# Reading a minibinder interface on a MoaD/ThiS family protein

A leucine sits in a loop of the target, just ahead of a glycine and a proline, at a site that also includes hydrophobic strand residues and several charged side chains. The target is a MoaD/ThiS family protein from Nitrososphaerota, and the binder is a helical minibinder of 94 residues. Every structure and binding outcome here is computed, and none comes from an experiment.

Target sequence: MRNMHLTEGDYRKVVVRILGPLREVEERGVMEISVESDMSLLDVLKRLPERLRERVLVNGDIAPDILVLVNNAELSCFESPKNIRVGVEDIREIVLIPVIHGG

Starting binder: NEEIDFLKEELKAMKLSPDNQEIRDSLIEIIEAAQSGNVPDAEEVISEIYDLILQVAAMSKGGKADPKSVKLLFKILIFLLDYFEDIERRQRRQ

In silico complex, binder last:
């Protein structure tokens, strides 16, 4: 019997909003990702559809030209962005914005 | 649109340091352009919105900004970016 732990585990949905040129890779502006409370931000981003994931993550880290907002807070607001946890920060929405630095 | 009117009033009421007043002024101008329906160059507006996003990100990284104000500014910027990118995309397809 396979265990479905939606009510017994710490599963939740996180809304991911995609803006700018990222919509050329993923036509939907908004998607939901099933996550667990102990997942890190990077773990969540690894669950993105492959084409989007490959644009957002480079060498296992967030691409330098992607601005990431967690519940509308920029990553520098957190002491250790790589250790942001879904359950600890109560992550509900992630916004991904490709920005062009220096022009 | 009732949502954009509400965001505009919250923006006007926001307490910002003198260094950041230009961000509010620029956002109000963009909001008023959207409300008027007169969007002469959506690409230029989008470019300005990206510049403002970078400015708000820098303000947030400086650590002196009120977190609630930063969140509201990003909320407005994301709404406007989505709005004008949708307009620009439709215009390009025609």
């Amino acid at each position: 019997m396979r265990n479905m732990h939606l009510t017994e585990g710490d599963y939740r949905k996180v809304v991911v909003r995609i803006l700018g040129p990222l919509r050329e890779v993923e036509e939907r502006g908004v998607m939901e990702i099933s996550v667990e409370s102990d997942m890190s931000l990077l773990d969540v981003l690894k669950r993105l559809p492959e084409r989007l994931r490959e644009r957002v993550l480079v060498n296992g880290d967030i691409a330098p030209d992607i601005l990431v907002l967690v519940n509308n807070a920029e990553l520098s607001c957190f002491e250790s962005p790589k250790n942001i946890r879904v359950g600890v920060e109560d992550i509900r929405e992630i916004v991904l914005i490709p920005v062009i630095h220096g022009g | 649109n009732e949502e954009i009117d509400f965001l505009k009033e919250e923006l006007k009421a926001m307490k910002l340091s003198p260094d950041n007043q230009e961000i509010r002024d620029s956002l109000i101008e963009i909001i008023e352009a959207a409300q008027s329906g007169n969007v002469p160059d959506a690409e230029e507006v989008i470019s300005e919105i990206y510049d403002l996003i970078l400015q708000v990100a820098a303000m947030s990284k400086g650590g002196k900004a009120d977190p609630k104000s930063v969140k509201l500014l990003f909320k407005i910027l994301i709404f406007l970016l989505d709005y004008f990118e949708d307009i620009e995309r439709r215009q390009r397809r025609q």

The binder meets the target with helices 3 and 4. Each trial edits the incumbent, meaning the best design so far.

## Trial 1: Ala57→Val

Ala57→Val, in helix 3, increases predicted affinity. Alanine only grazes the target's Leu67, whereas valine rests against it. The added methyl groups probably fill a hydrophobic gap, outweighing the contact lost between binder Ile53 and target Ile97. Val57 is carried forward.

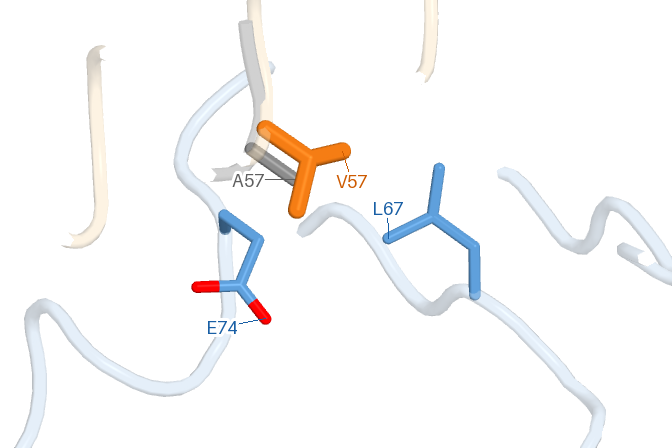
Ala57→Val beside target Leu67 and Glu74, with the old side chain gray, the new one orange and target residues blue. In every panel, a dashed line is a polar contact in that particular model; the discussion ignores those that don't recur across predictions.

## Trial 2: Leu54→Tyr

With Leu54→Tyr in helix 3, predicted affinity decreases. Both side chains lie against the target's Val99, and tyrosine adds a hydrogen bond to the backbone of target Pro98. The contacts alone do not explain the decrease, and Leu54 stays.

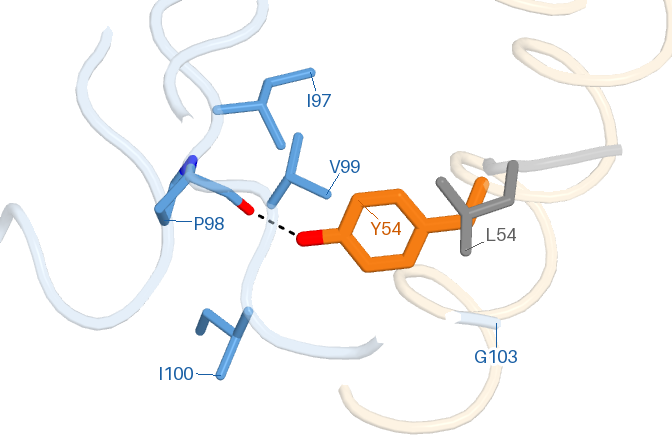
Leu54→Tyr with target Ile97, Pro98, Val99 and Ile100.

## Trial 3: Phe74→Thr

Phe74→Thr, in helix 4, brings a large decrease in predicted affinity. The phenylalanine spreads across the target's Leu69, Asn72 and Glu74. The threonine variant cannot be placed reliably on the target, so its contacts are unknown. A small polar side chain probably cannot replace the ring's broad surface, and Phe74 is retained.

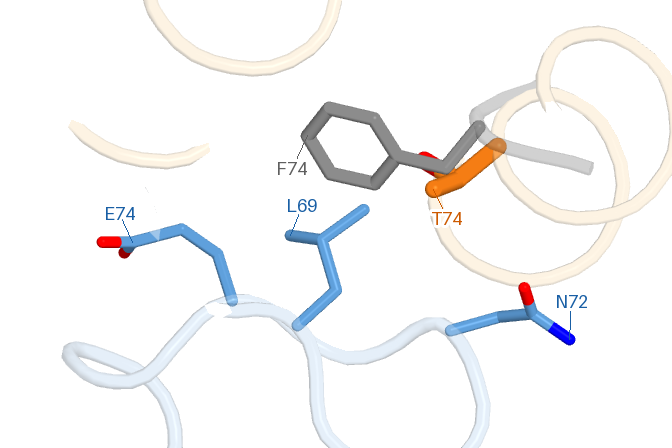
Binder Phe74→Thr near target Leu69, Asn72 and Glu74.

## Trial 4: Ile78→Leu

Ile78→Leu, also in helix 4, decreases predicted affinity. Isoleucine touches the target's Leu19, Leu69 and Val95, while leucine loses Leu69. Since the two side chains are isomers, shape is a likelier cause than size or hydrophobicity. The incumbent stands.

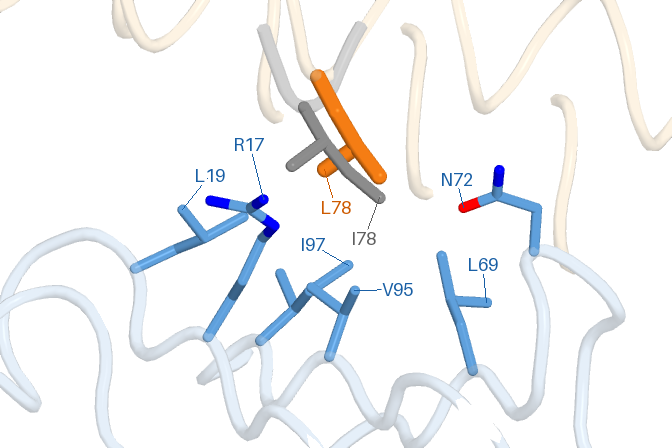
Ile78→Leu among target Leu19, Leu69, Val95 and Ile97.

## Trial 5: Asp82→Arg

Asp82→Arg reverses a charge on helix 4, and predicted affinity decreases. Aspartate contacts the target's Leu19 and forms a salt bridge with its Arg23. Arginine gives up both and sits near target Arg17, where repulsion is likely. A new contact between binder Lys71 and target Ala73 does not appear to compensate, and the edit is dropped.

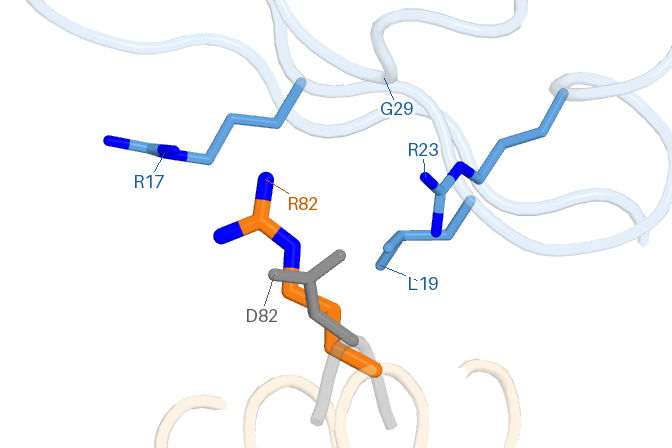
Asp82→Arg with target Arg17, Leu19 and Arg23.

## Trial 6: Asp82→Glu

When the edit is Asp82→Glu, predicted affinity increases. Glutamate keeps the negative charge and the contact with target Leu19, but its salt bridge goes to target Arg17 instead of Arg23. Its extra methylene may allow a more comfortable pairing. Binder Val57 also gains contact with target Glu74, and binder Lys61 with target Ser76, so the benefit may not be wholly local. Glu82 joins the incumbent.

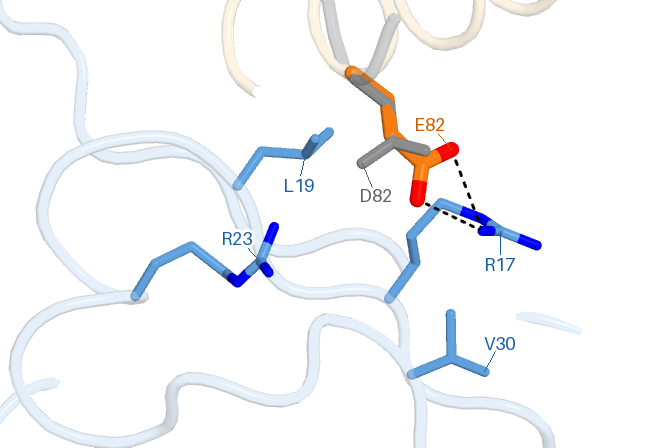
Asp82→Glu with target Arg17, Leu19, Arg23 and Val30.

## Trial 7: Glu85→Pro

After Glu85→Pro in helix 4, predicted affinity decreases sharply. Glutamate hydrogen-bonds to the backbone of the target's Gly20, while proline merely brushes target Arg23. Proline also lacks the amide hydrogen that a helix uses for its own bonding, so the edit may damage both the contact and the helix. Glu85 remains.

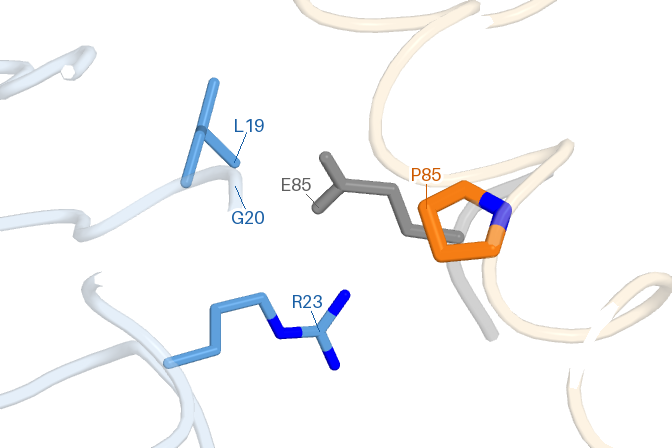
Glu85→Pro beside target Leu19, Gly20 and Arg23.

## Trial 8: Tyr50→Ile

Tyr50→Ile, in helix 3, greatly decreases predicted affinity. Tyrosine lies against the target's Ile97 and Ile100, whereas isoleucine only skims its Pro98 and Val99. The shorter side chain seems to lack the ring's reach. A salt bridge appears between binder Glu85 and target Arg23 without rescuing the variant, and Tyr50 is kept.

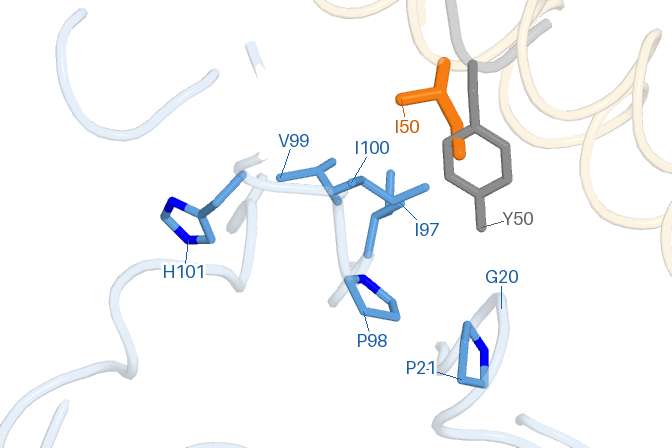
Tyr50→Ile near target Ile97, Pro98, Val99 and Ile100.

## Trial 9: Leu81→Tyr

Leu81→Tyr in helix 4 leads to a decrease in predicted affinity. Tyrosine keeps leucine's contact with target Leu19, reaches target Gly20 and hydrogen-bonds to its backbone. Meanwhile, binder Glu82 gains a salt bridge to target Arg23, but binder Ile78 loses target Ile97. The larger ring may disturb hydrophobic packing that is worth more than the polar gains. Leu81 stays.

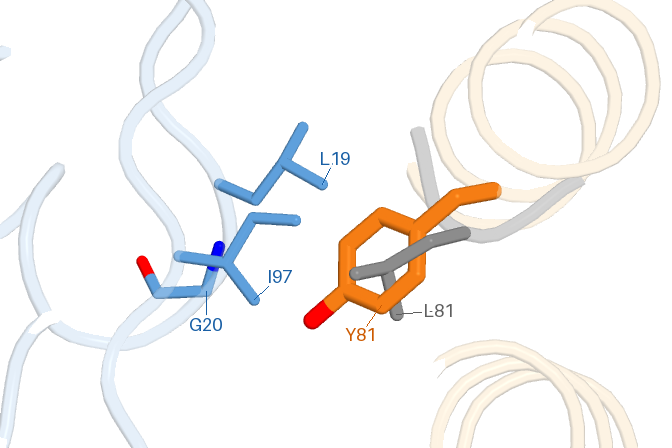
Leu81→Tyr with target Leu19, Gly20 and Ile97.

## Trial 10: Ile78→Val

Ile78→Val removes one carbon, and predicted affinity increases. In the incumbent, isoleucine touches the target's Leu19, Leu69, Val95 and Ile97. Valine keeps only Leu19 and Val95, while binder Leu81 picks up target Ile97. The contacts of binder Val57 with target Glu74 and binder Lys61 with target Ser76 disappear.

Leucine at this position also loses target Leu69, so that loss alone cannot explain trial 4. Valine, unlike leucine, shares isoleucine's branch at the beta carbon, and a smaller version of that shape may let the helix settle better. Val78 is carried forward.

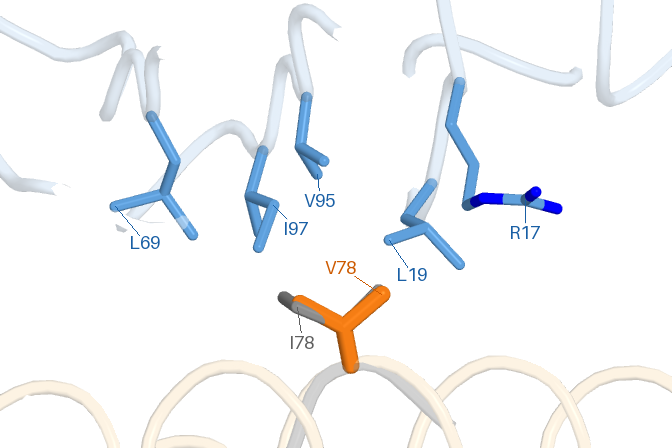
Ile78→Val among target Leu19, Leu69, Val95 and Ile97.

## Trial 11: Ile46→Val

Ile46→Val, in helix 3, leaves predicted affinity essentially unchanged. Neither side chain makes lasting contact with the target, which probably explains why the same trimming as in trial 10 does so little here. The incumbent keeps Ile46.

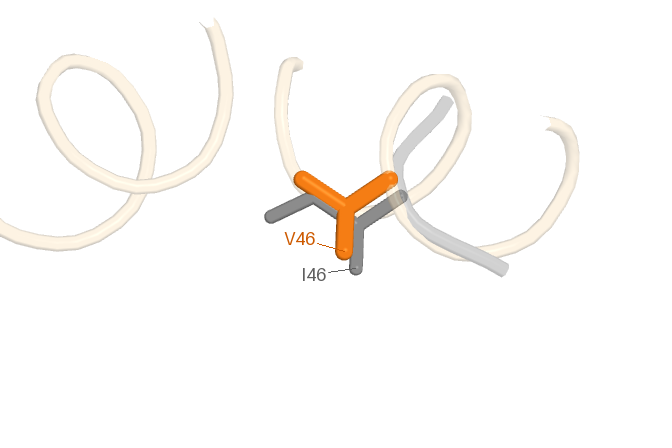
Ile46→Val, with no target residue near enough to draw.

## Trial 12: Leu81→Trp

With Leu81→Trp, predicted affinity decreases steeply. Leucine now spans the target's Leu19 and Ile97, but tryptophan holds only Leu19, and binder Lys61 loses target Glu74. New contacts do form, as binder Ile53, Glu82 and Glu85 respectively touch target Ile97, press against target Arg17 and pair with target Arg23. The bulky indole probably forces a poorer overall fit, and the edit is set aside.

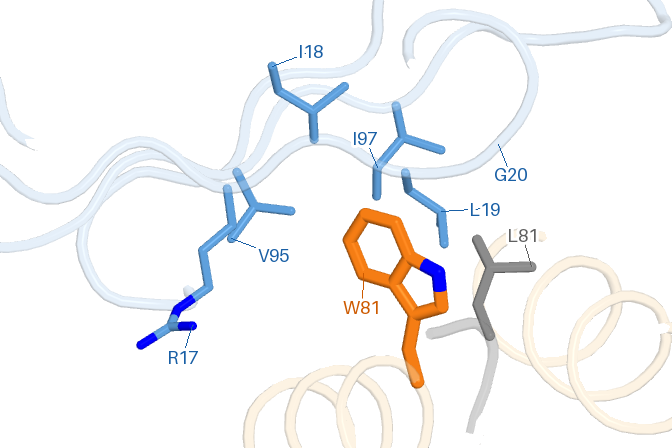
Leu81→Trp near target Arg17, Leu19, Val95 and Ile97.

## Trial 13: Ser60→Arg

Ser60→Arg, in helix 3, produces a large decrease in predicted affinity. Serine sits at the fringe of the target's Glu74, Ser76 and Cys77. Arginine makes firmer contact with Cys77, but binder Lys61 loses target Glu74 and binder Leu81 loses target Ile97. Accommodating the long side chain may shift both helices. Ser60 is retained.

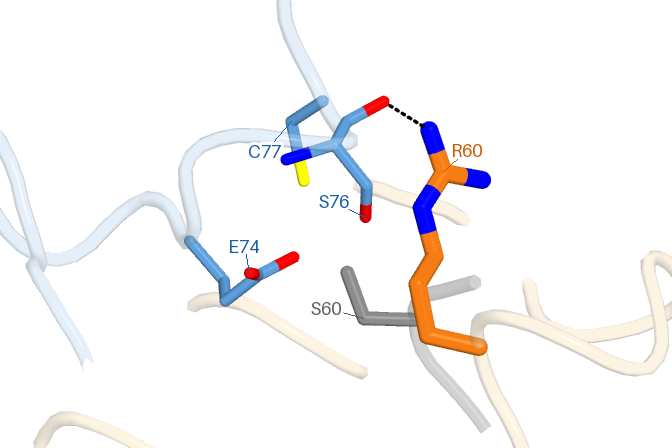
Ser60→Arg beside target Glu74, Ser76 and Cys77.

## Trial 14: Lys75→Glu

Lys75→Glu reverses a charge on helix 4 and strongly decreases predicted affinity. Either residue only brushes the target's Asn72, so the local contacts offer no explanation. Elsewhere, binder Val78 loses target Val95 and binder Leu81 loses target Ile97, suggesting an indirect effect on how the helix sits. Lys75 stays.

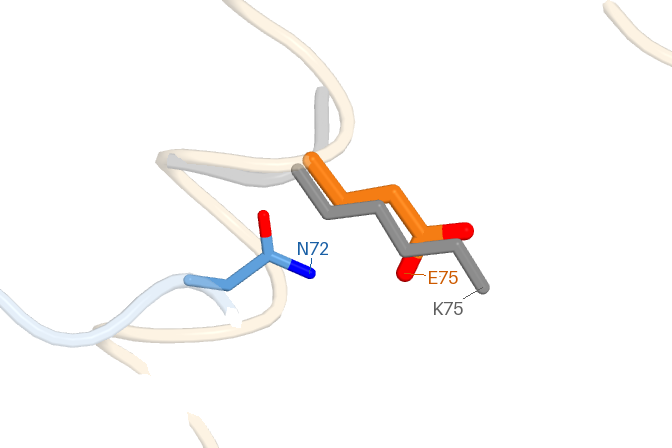
Lys75→Glu next to target Asn72.

## Trial 15: Arg89→Lys

After Arg89→Lys in helix 4, predicted affinity is about the same. The binder's arginine lies near the like-charged target Arg23. Lysine makes no stable target contact, and binder Glu85 and Asp86 gain salt bridges to Arg23. These changes look favorable, so the contacts do not explain the flat result. The incumbent keeps Arg89.

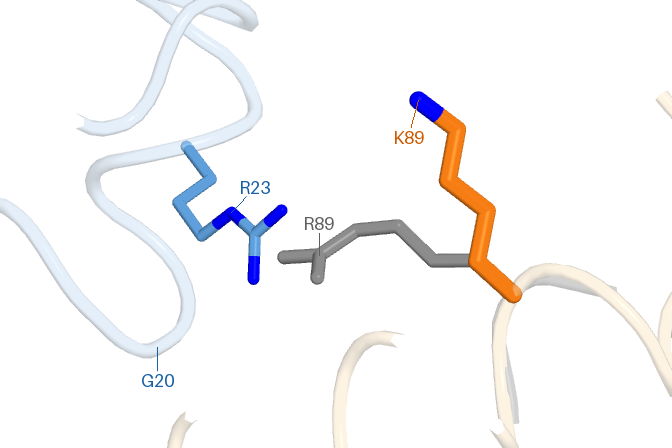
Arg89→Lys with target Gly20 and Arg23.

## Trial 16: Lys71→Ile

Lys71→Ile, in helix 4, decreases predicted affinity by a wide margin. Both residues rest against the target's Asn72 and Ala73, though binder Lys61 loses target Glu74 in the variant. The contacts explain little, but a flexible, charged side chain may suit this polar loop better than a branched hydrophobic one. Lys71 remains.

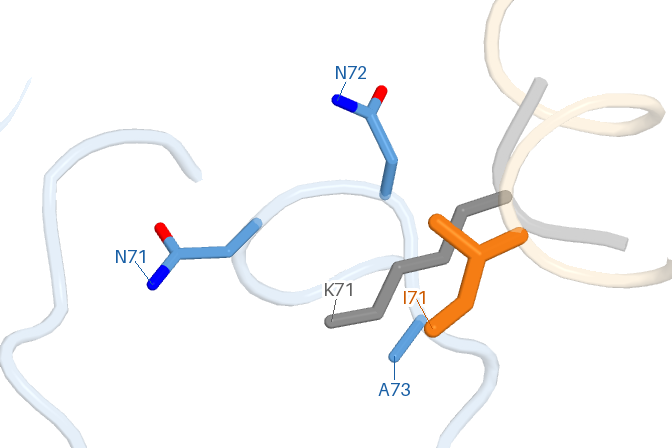
Binder Lys71→Ile beside target Asn71, Asn72 and Ala73.

## Trial 17: Leu81→Ile

With Leu81→Ile, predicted affinity decreases greatly. Isoleucine keeps the target's Leu19 but loses its Ile97, and binder Lys61 again parts from target Glu74. Bulk cannot be the cause with an isomer. Every replacement tried here costs helix 4 a contact with target Ile97, which suggests that leucine's particular shape matters. The incumbent stands.

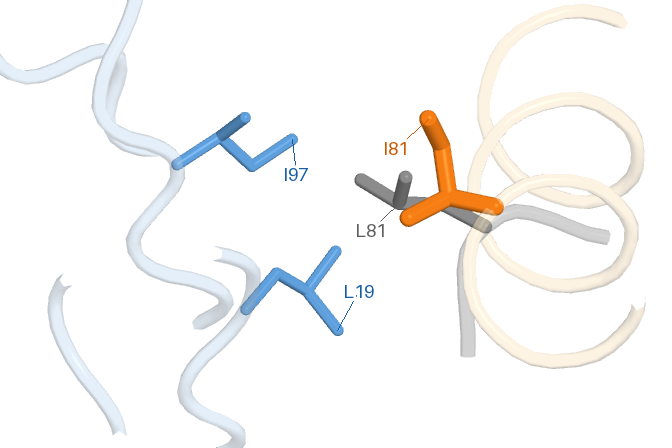
Leu81→Ile with target Leu19 and Ile97.

## The final design

The best design carries Ala57→Val, Asp82→Glu and Ile78→Val. Its predicted affinity is far higher than that of the starting binder, and its interface is modelled with confidence.

Final binder: NEEIDFLKEELKAMKLSPDNQEIRDSLIEIIEAAQSGNVPDAEEVISEIYDLILQVVAMSKGGKADPKSVKLLFKILVFLLEYFEDIERRQRRQ

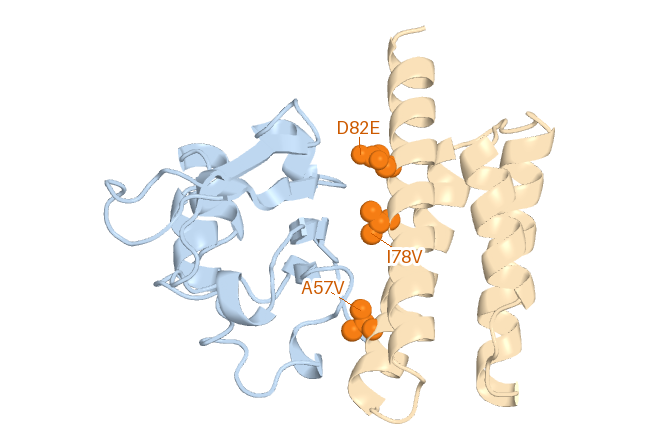
The final complex, with the target pale blue, the binder pale orange and the side chains that differ from the start as orange spheres.

## What this target wants from a binder

The predictions favor a closely fitted hydrophobic center. Binder Val78 meets target Leu19 and Val95, binder Leu81 spans target Leu19 and Ile97, and binder Val57 covers target Leu67. Small beta-branched side chains suit positions 57 and 78, while position 81 prefers leucine to every alternative tried. Aromatic rings are favored at binder Tyr50, against target Ile97, and at binder Phe74, against target Leu69 and Glu74.

Around this center, the predictions favor glutamate at binder position 82, paired with target Arg17, and at position 85, bonded to the backbone of target Gly20. They also favor keeping binder Lys71 and Lys75 near target Asn72, and a small residue at position 60. Binder Lys61 forms a salt bridge with target Glu74 in the final model, although no trial edits it.

The changes to avoid in the binder are replacing either aromatic ring with a smaller side chain, adding bulk at 54, 60 or 81, and swapping leucine and isoleucine at 78 or 81. Charge reversal at 75 or 82, isoleucine at 71 and proline at 85 are also disfavored. An extra hydrogen bond or salt bridge is no guarantee of higher predicted affinity, particularly when hydrophobic packing is lost along with it.